Edits to a nanobody designed against nitrile hydratase subunit alpha

Target, nitrile hydratase subunit alpha from Pseudomonas chlororaphis: STSISTTATPSTPGERAWALFQVLKSKELIPEGYVEQLTQLMAHDWSPENGARVVAKAWVDPQFRALLLKDGTAACAQFGYTGPQGEYIVALEDTPGVKNVIVCSLCSCTNWPVLGLPPEWYKGFEFRARLVREGRTVLRELGTELPSDTVIKVWDTSAESRYLVLPQRPEGSEHMSEEQLQQLVTKDVLIGVALPRVG

Starting nanobody, numbered sequentially rather than by an antibody scheme: EVQLLESGGGLVQPGGSLRLSCAASGFFLDLYAMSWVRQAPGKGPEWVSGIAGFTDTTYYAASVKGRFTISRDNSKNTLYLQMNSLRAEDTAVYYCARIGLRGPDSPKNPRGQGTLVTVSS

The two are predicted to dock like this:
Amino acid sequence: STSISTTATPSTPGERAWALFQVLKSKELIPEGYVEQLTQLMAHDWSPENGARVVAKAWVDPQFRALLLKDGTAACAQFGYTGPQGEYIVALEDTPGVKNVIVCSLCSCTNWPVLGLPPEWYKGFEFRARLVREGRTVLRELGTELPSDTVIKVWDTSAESRYLVLPQRPEGSEHMSEEQLQQLVTKDVLIGVALPRVG
Amino acid sequence: EVQLLESGGGLVQPGGSLRLSCAASGFFLDLYAMSWVRQAPGKGPEWVSGIAGFTDTTYYAASVKGRFTISRDNSKNTLYLQMNSLRAEDTAVYYCARIGLRGPDSPKNPRGQGTLVTVSS
């Protein structure tokens, strides 16, 4: 990789409007200023940088890794990463033989506190259908080449569960600090369509 | 301006109870994960309890589980810690904190000035 930045692409106004509707549709009373603060949270606080911190911590801290794999919700809550579409979080562990990839079949599909709001293209029917049907080809088109014996598991979100991928820690990263490791973990890594790369 | 103001500390006998309050202003309490952290004399900070943003899901350190209850009242924008069956080792300054982007240990997390709880016979 030639990039060391983990800066995520900002959410669009349309993405934020959709998320606002999902949060507010259940409230009977909306205090003055509430929508403005919620919008700031969506724009600035819910971000894949949060997921990157969780993954990097799991790579360096075996007790935290065990917690993340056993109870992803509790692990993320230690960082304050809680909120809508993050009420029940399952971390999907990559192994040498298994590559996990997340797709969205529902309107509110990503783990918002940890991954940020989903981009419009990620929710597209064609992307989802191709990933399920021809996942290896789709990953290759996105720049991700996997060994021929690696099984690709595609996970569709449910009404109850939201996912993040815990990728294998890349070779060559043994000397990197937790903060440096965070830089390897992008949104695409967290949803499973990319691998973390030392560069 | 984000402000957090703890109150309700004091001197209490072992086995007693106290309720701590944390009045929040400048932000809406239900939008953020909140926690109570304590610091005993001569020791580092210790996370005590947390409550999730957007839900009432609560979390507790093993040392206080079953004895302490975190809650919040969104209409008053106030966080609470009900402390029962207090022990000498619960003596500390208690802080409420808004947990932010970099986790519970970040120095950038807003917190109050704290309220002293002393458990002594």

All structures and binding outcomes described here are computed predictions, and none has been measured.

1. The first candidate makes the edits R102K and S106D in the binder's CDR3. It is slightly superior by the score and becomes the parent sequence. Binder R102 sits close to target R53, another positive charge, whereas lysine only grazes target R53, F79 and E179. Position 106 has no stable contact before or after. Reduced charge repulsion is a plausible reason, although the effects of the two edits cannot be separated.

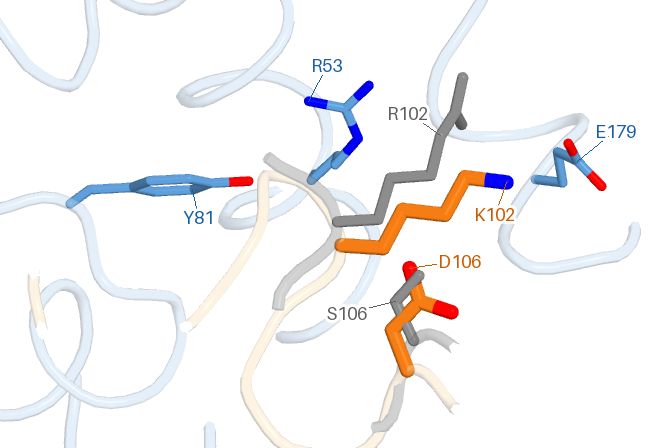
R102K and S106D, with old side chains in gray, new ones in orange, and target R53, Y81 and E179 in blue. Dashes in these pictures mark polar contacts in a single prediction; the text counts only contacts that most of the models share.

2. With L31A in CDR1 and T55Y in CDR2, predicted affinity falls sharply, and both edits are dropped. Binder L31 lies against Y34, Q37 and L38 on a target helix, while T55 just reaches target E87. The candidate cannot be placed on the target with confidence, so its contacts are unknown. Alanine may remove needed hydrophobic contact, tyrosine may be too bulky, or both.

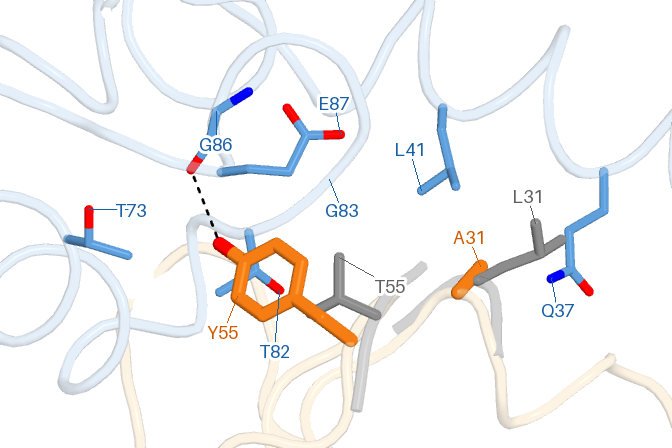
T55Y and L31A, shown with target Q37, L41, T82 and E87.

3. Combining L29I, A33S, K102G and N109D leaves predicted affinity about level, and the parent sequence is kept. In CDR1, the new S33 hydroxyl adds hydrogen bonds to target G80 and T82, and in CDR3 the G102 backbone bonds to target R53. Binder G53 and L101, however, lose their backbone hydrogen bonds to target T82 and Y81, so gains and losses may cancel. Positions 29 and 109 make no lasting contact.

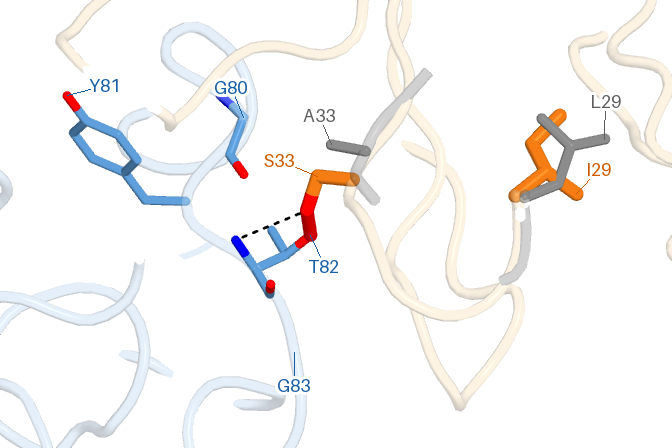
A33S and L29I, shown with target G80, Y81, T82 and G83.

4. The candidate carrying L29I, L101P, K102R and D106S is about equal by the score and is not adopted. Proline at binder position 101 preserves leucine's contact with target D45 and its backbone hydrogen bonds to target R53 and Y81, suggesting that the leucine side chain is dispensable. Binder R102 again brings a positive charge near target R53, while positions 29 and 106 stay out of steady contact.

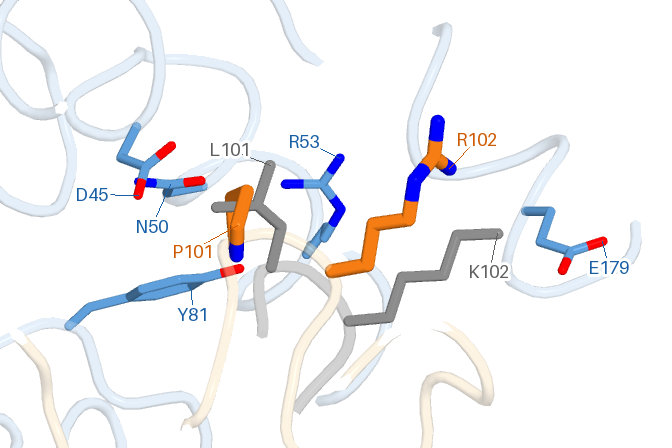
L101P and K102R, shown with target D45, R53 and Y81.

5. Together, A33S, I99P, K102G and D105G make predicted affinity rise sharply, and this candidate becomes the parent sequence. Binder I99 only brushes target Q78, F79 and G80, whereas proline rests against F79 and G80. Its neighbor G100 gains a backbone-to-backbone hydrogen bond with target F79, although L101 loses its contacts with target D45 and Y81. Binder S33 bonds to target T82 and the G80 backbone, while G102 makes only light contact and G105 no steady contact. Proline restricts backbone rotation and may hold CDR3 in a suitable shape, but this comparison isolates none of the four edits.

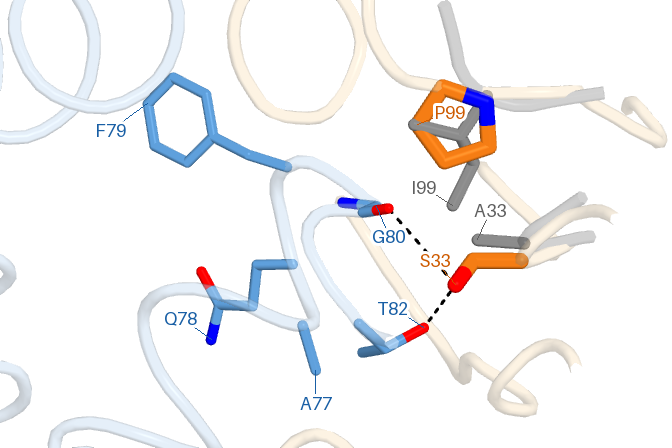
I99P and A33S, shown with target Q78, F79, G80 and T82.

6. The pair T55S and N109D is expected neither to help nor to hurt, and the parent sequence stands. Serine lacks threonine's methyl group, and binder position 55 loses its contact with target E87, apparently at little cost. Position 109 has no steady partner with either side chain.

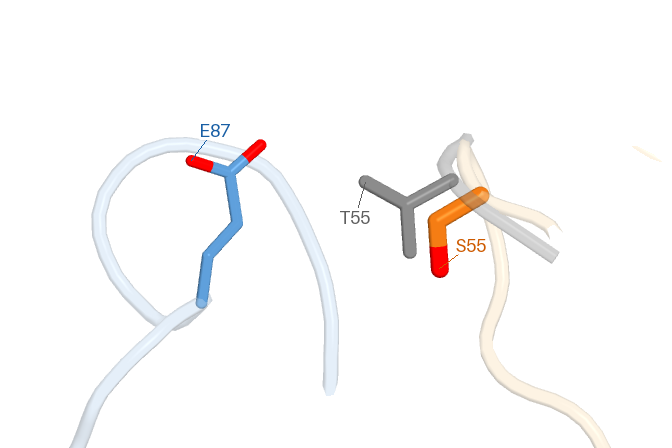
T55S, shown with target E87.

7. G100F in CDR3 makes the nanobody less likely to bind, by the model, and is discarded. Phenylalanine meets target D45, N50 and Y81 and keeps glycine's backbone hydrogen bonds to F79 and Y81, but the bond to target R53 disappears. Binder P99 also loses contact with target G80, and binder P104 with target F79. Making room for the ring probably shifts the loop, at a cost greater than the added contact repays.

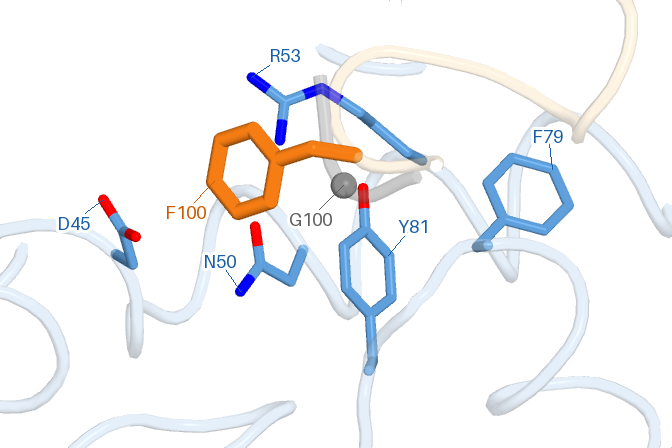
G100F, shown with target D45, N50, R53, F79 and Y81.

8. Predicted affinity is essentially unchanged by F27D in CDR1, which is not carried forward. Phenylalanine only skims target Q37; aspartate sits more firmly against it, and binder Y32 now reaches Q37 as well. That a small charged residue can replace a large aromatic one suggests a peripheral position.

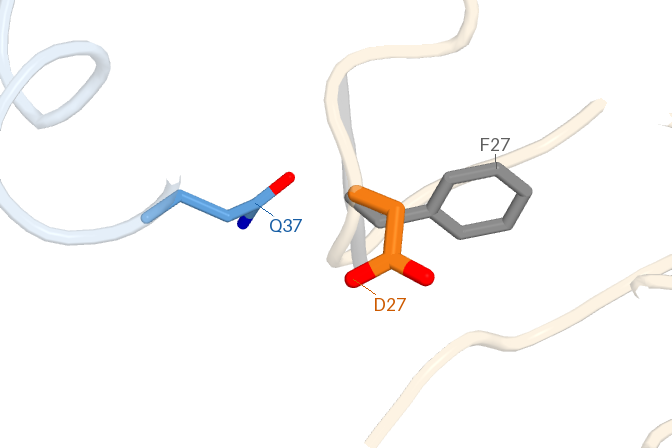
F27D, shown with target Q37.

9. The CDR2 edits A52Y and G53W give a candidate that is far inferior by the score, and the parent sequence is retained. Binder A52 lies against target T82, to which the G53 backbone forms a hydrogen bond. No reliable binding arrangement is predicted after the edits. The likely explanation is that CDR2 approaches this target loop too closely to fit two large aromatic side chains, though either alone might be responsible.

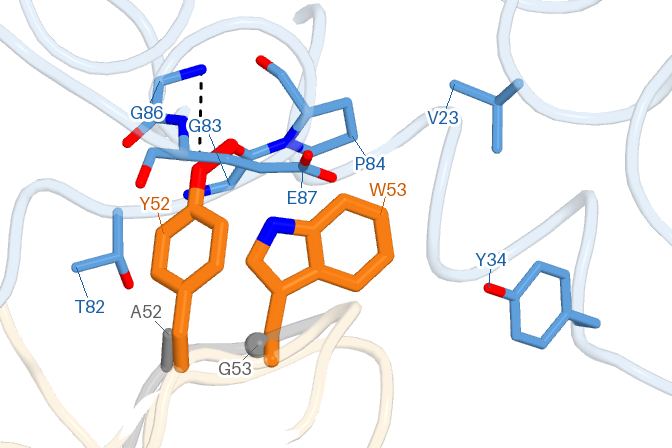
A52Y and G53W, shown with target V23, Y34, T82, G83 and P84.

10. P99I with N109D is expected to hurt greatly and is rejected. Isoleucine still touches target F79 and G80 and adds Q78, while position 109 remains without stable contact. Binder G100 loses its backbone bond with target F79, and binder L101 regains its contacts with target D45 and Y81. CDR3 thus appears to slip back toward its earlier arrangement.

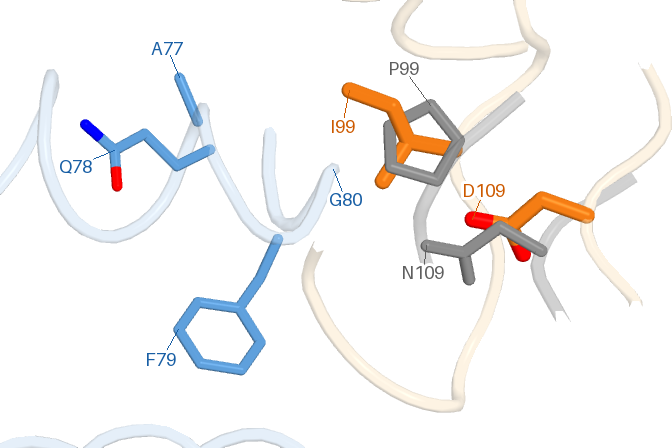
P99I and N109D, shown with target A77, Q78, F79 and G80.

11. With P99I alone, predicted affinity falls steeply, so proline stays in the parent sequence. Isoleucine keeps the contact with target G80 but not F79, and binder G53, F54 and T55 lose contacts with target T82, G83 and E87, respectively. This single edit shows that P99 matters to the prediction. Both side chains are nonpolar, so proline's shape and rigidity are a likelier reason than hydrophobicity.

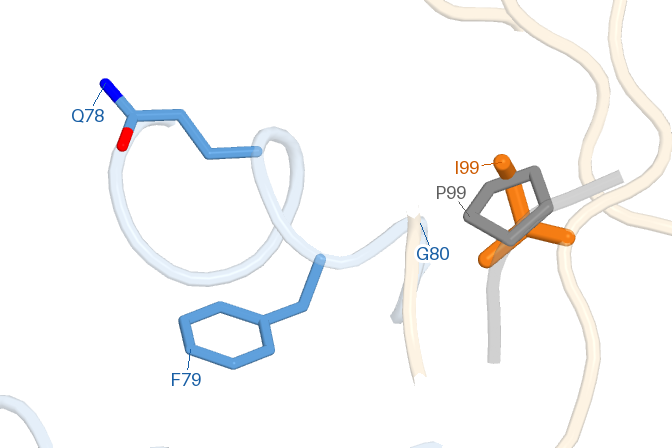
P99I, shown with target Q78, F79 and G80.

12. Pairing T55S with P99I yields a candidate far less likely to bind, by the model, and neither edit is kept. Binder S55 maintains contact with target E87, but I99 loses target F79, and the backbone bond from binder G100 to F79 goes too. Given candidate 11, removal of the proline is enough to account for the decline.

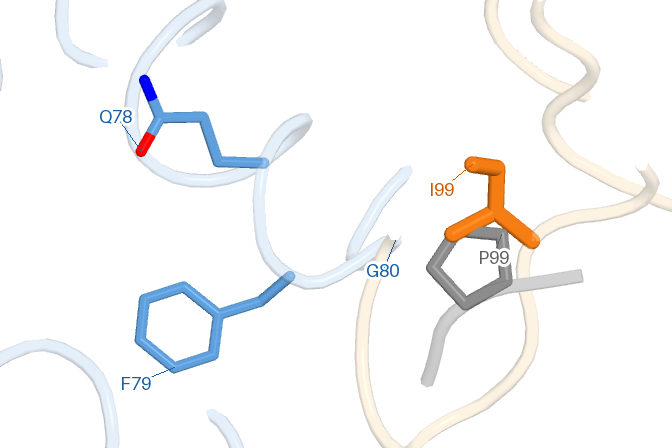
P99I beside target Q78, F79 and G80.

13. The combination of S33A and P99I is far inferior by the score and is set aside. Alanine still touches target G80 but, lacking a hydroxyl, gives up serine's hydrogen bonds to G80 and T82. Binder I99 loses target F79, and binder G100 loses its bonds to target F79 and Y81. Because P99I alone causes a large predicted loss, the separate value of S33 remains unclear.

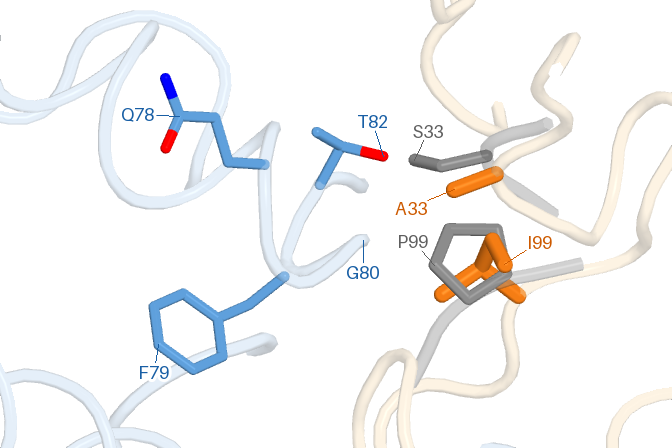
S33A and P99I, shown with target Q78, F79, G80 and T82.

14. When F28E, G100W, L101W and P104M are made together, predicted affinity falls by a large margin, and the parent sequence is unchanged. In CDR1, glutamate keeps the contacts with target Y34 and Q37 but loses those with P31 and G33. In CDR3, both tryptophans reach target Y81, but position 100 loses its backbone hydrogen bonds, and the bond with target F79 passes to binder W101. Methionine does not reproduce P104's contacts with target Q78 and F79. A distorted CDR3 is plausible, though no single edit can be blamed.

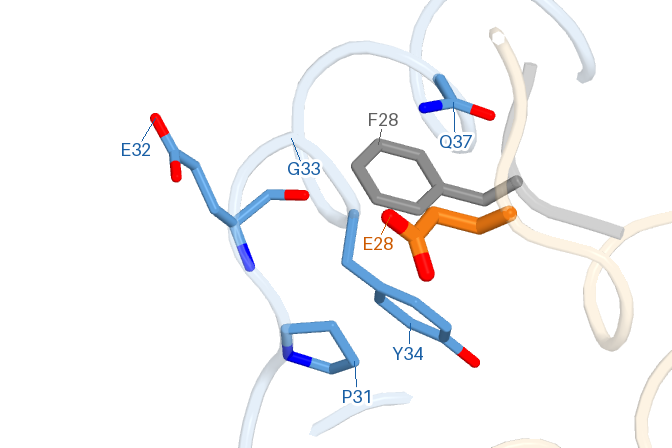
F28E, shown with target P31, G33, Y34 and Q37.

15. T55S on its own is neutral by the score and is not taken up. Binder T55 rests against target E87, whereas serine only just reaches it. As in candidate 6, this contact seems to contribute little in the present parent sequence.

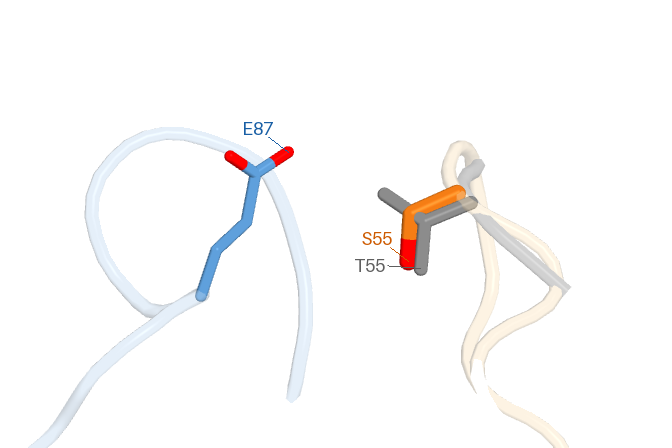
T55S beside target E87.

16. F54L in CDR2 makes the nanobody more likely to bind, by the model, and enters the parent sequence. Phenylalanine contacts a largely hydrophobic patch formed by target V23, L38, L41, W46, G83 and P84, of which leucine retains V23, W46 and P84. The adjacent binder T55 now settles against target G83 and P84 and forms a hydrogen bond to E87, although binder G53 loses its bond to target T82. The smaller hydrophobic side chain may let CDR2 seat more comfortably, even though it touches less of the target itself.

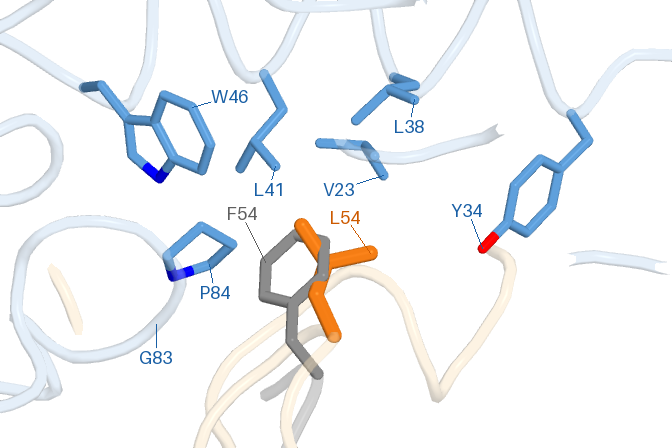
F54L, shown with target V23, L38, L41, W46, G83 and P84.

17. With F28Q and L101Q, predicted affinity holds about steady, and neither edit is retained. Binder Q28 loses the ring's contacts with target P31 and G33 but still meets Y34 and Q37 and keeps the backbone bond to Q37. Binder Q101 preserves the backbone bond to target R53. Since these bonds use main-chain atoms, both positions plausibly tolerate a different side chain.

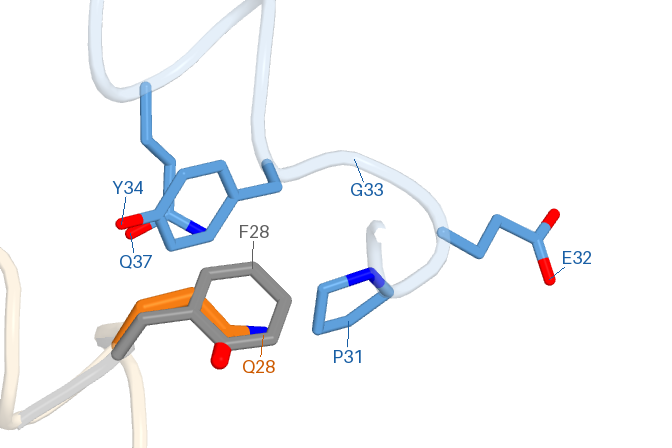
F28Q, shown with target P31, G33, Y34 and Q37.

18. T55N is expected to make little difference, and the parent sequence keeps threonine. Asparagine retains the contact with target G83 and the hydrogen bond to E87 but no longer touches P84. Binder T57 also loses its own bond to target E87. Position 55 appears to accept several small polar residues.

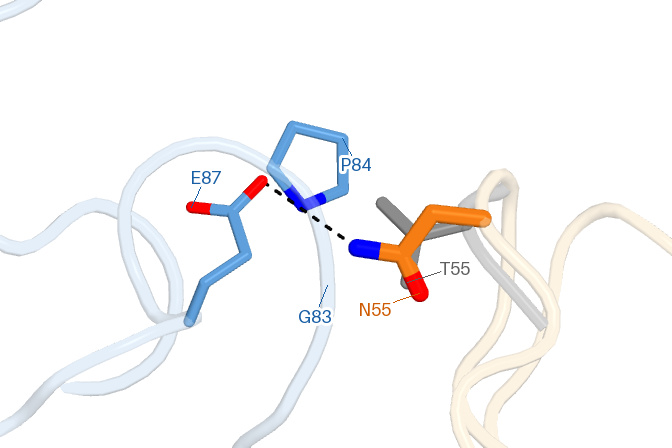
T55N, shown with target G83, P84 and E87.

19. P104Y in CDR3 is inferior by the score and is dropped. Tyrosine keeps proline's contact with target Q78 and adds a backbone-to-backbone hydrogen bond there, but binder G100 and L101 both lose their backbone bonds to target R53. Replacing the proline may reshape the loop, trading one local bond for more useful ones nearby.

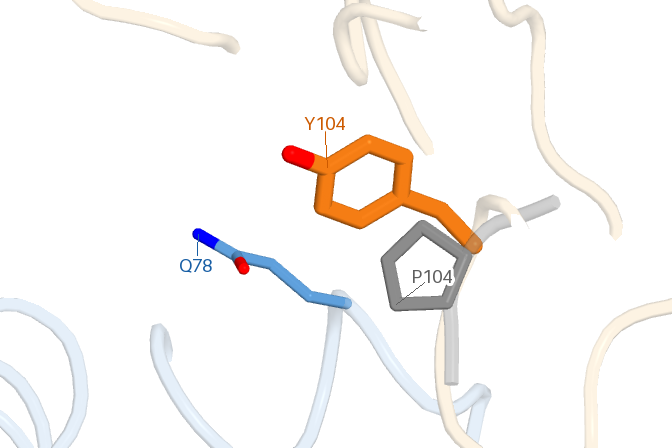
P104Y, shown with target Q78.

The best design overall is candidate 16, which carries A33S, F54L, I99P, R102G, D105G and S106D relative to the start. It is far superior to the starting nanobody by the score, and its interface is predicted with confidence.

Final sequence: EVQLLESGGGLVQPGGSLRLSCAASGFFLDLYSMSWVRQAPGKGPEWVSGIAGLTDTTYYAASVKGRFTISRDNSKNTLYLQMNSLRAEDTAVYYCARPGLGGPGDPKNPRGQGTLVTVSS

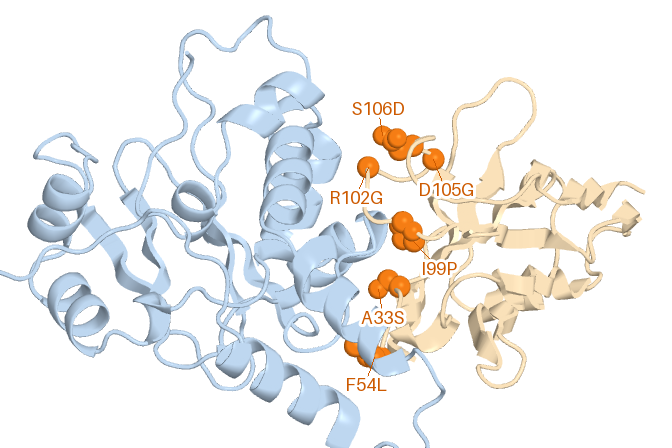
The whole final complex, with the target in pale blue, the binder in pale orange, and side chains that differ from the start as orange spheres.

Against this target, the predictions favor a CDR3 whose backbone lies close to target R53 and the stretch from Q78 to Y81. Proline at binder position 99 has the clearest support, since every return to isoleucine brings a large predicted loss. Glycine is preferred to phenylalanine at 100, and proline to tyrosine at 104; both aromatic replacements cost backbone hydrogen bonds to target R53.

In CDR2, the predictions favor leucine over phenylalanine at 54, facing target V23, W46 and P84, and small residues at 52 and 53 beside target T82. Threonine, serine or asparagine serves at 55, near target E87. In CDR1, binder F28, L31 and Y32 cover the target helix bearing Y34, Q37, L38 and L41, while binder D30 forms a salt bridge with target K27 and binder S33 bonds to target G80 and T82. None of these CDR1 residues is tested alone, and glutamine appears acceptable at 28. Binder W47 and Y59, both unedited, add aromatic contacts around target A77 and Q78.

Besides the loss of P99, the changes to avoid are bulky aromatics at binder positions 100 and 104, the A52Y and G53W pair, and L31A combined with T55Y. Overall, predicted affinity seems to depend more on loop shape and a close backbone fit than on adding side-chain contact.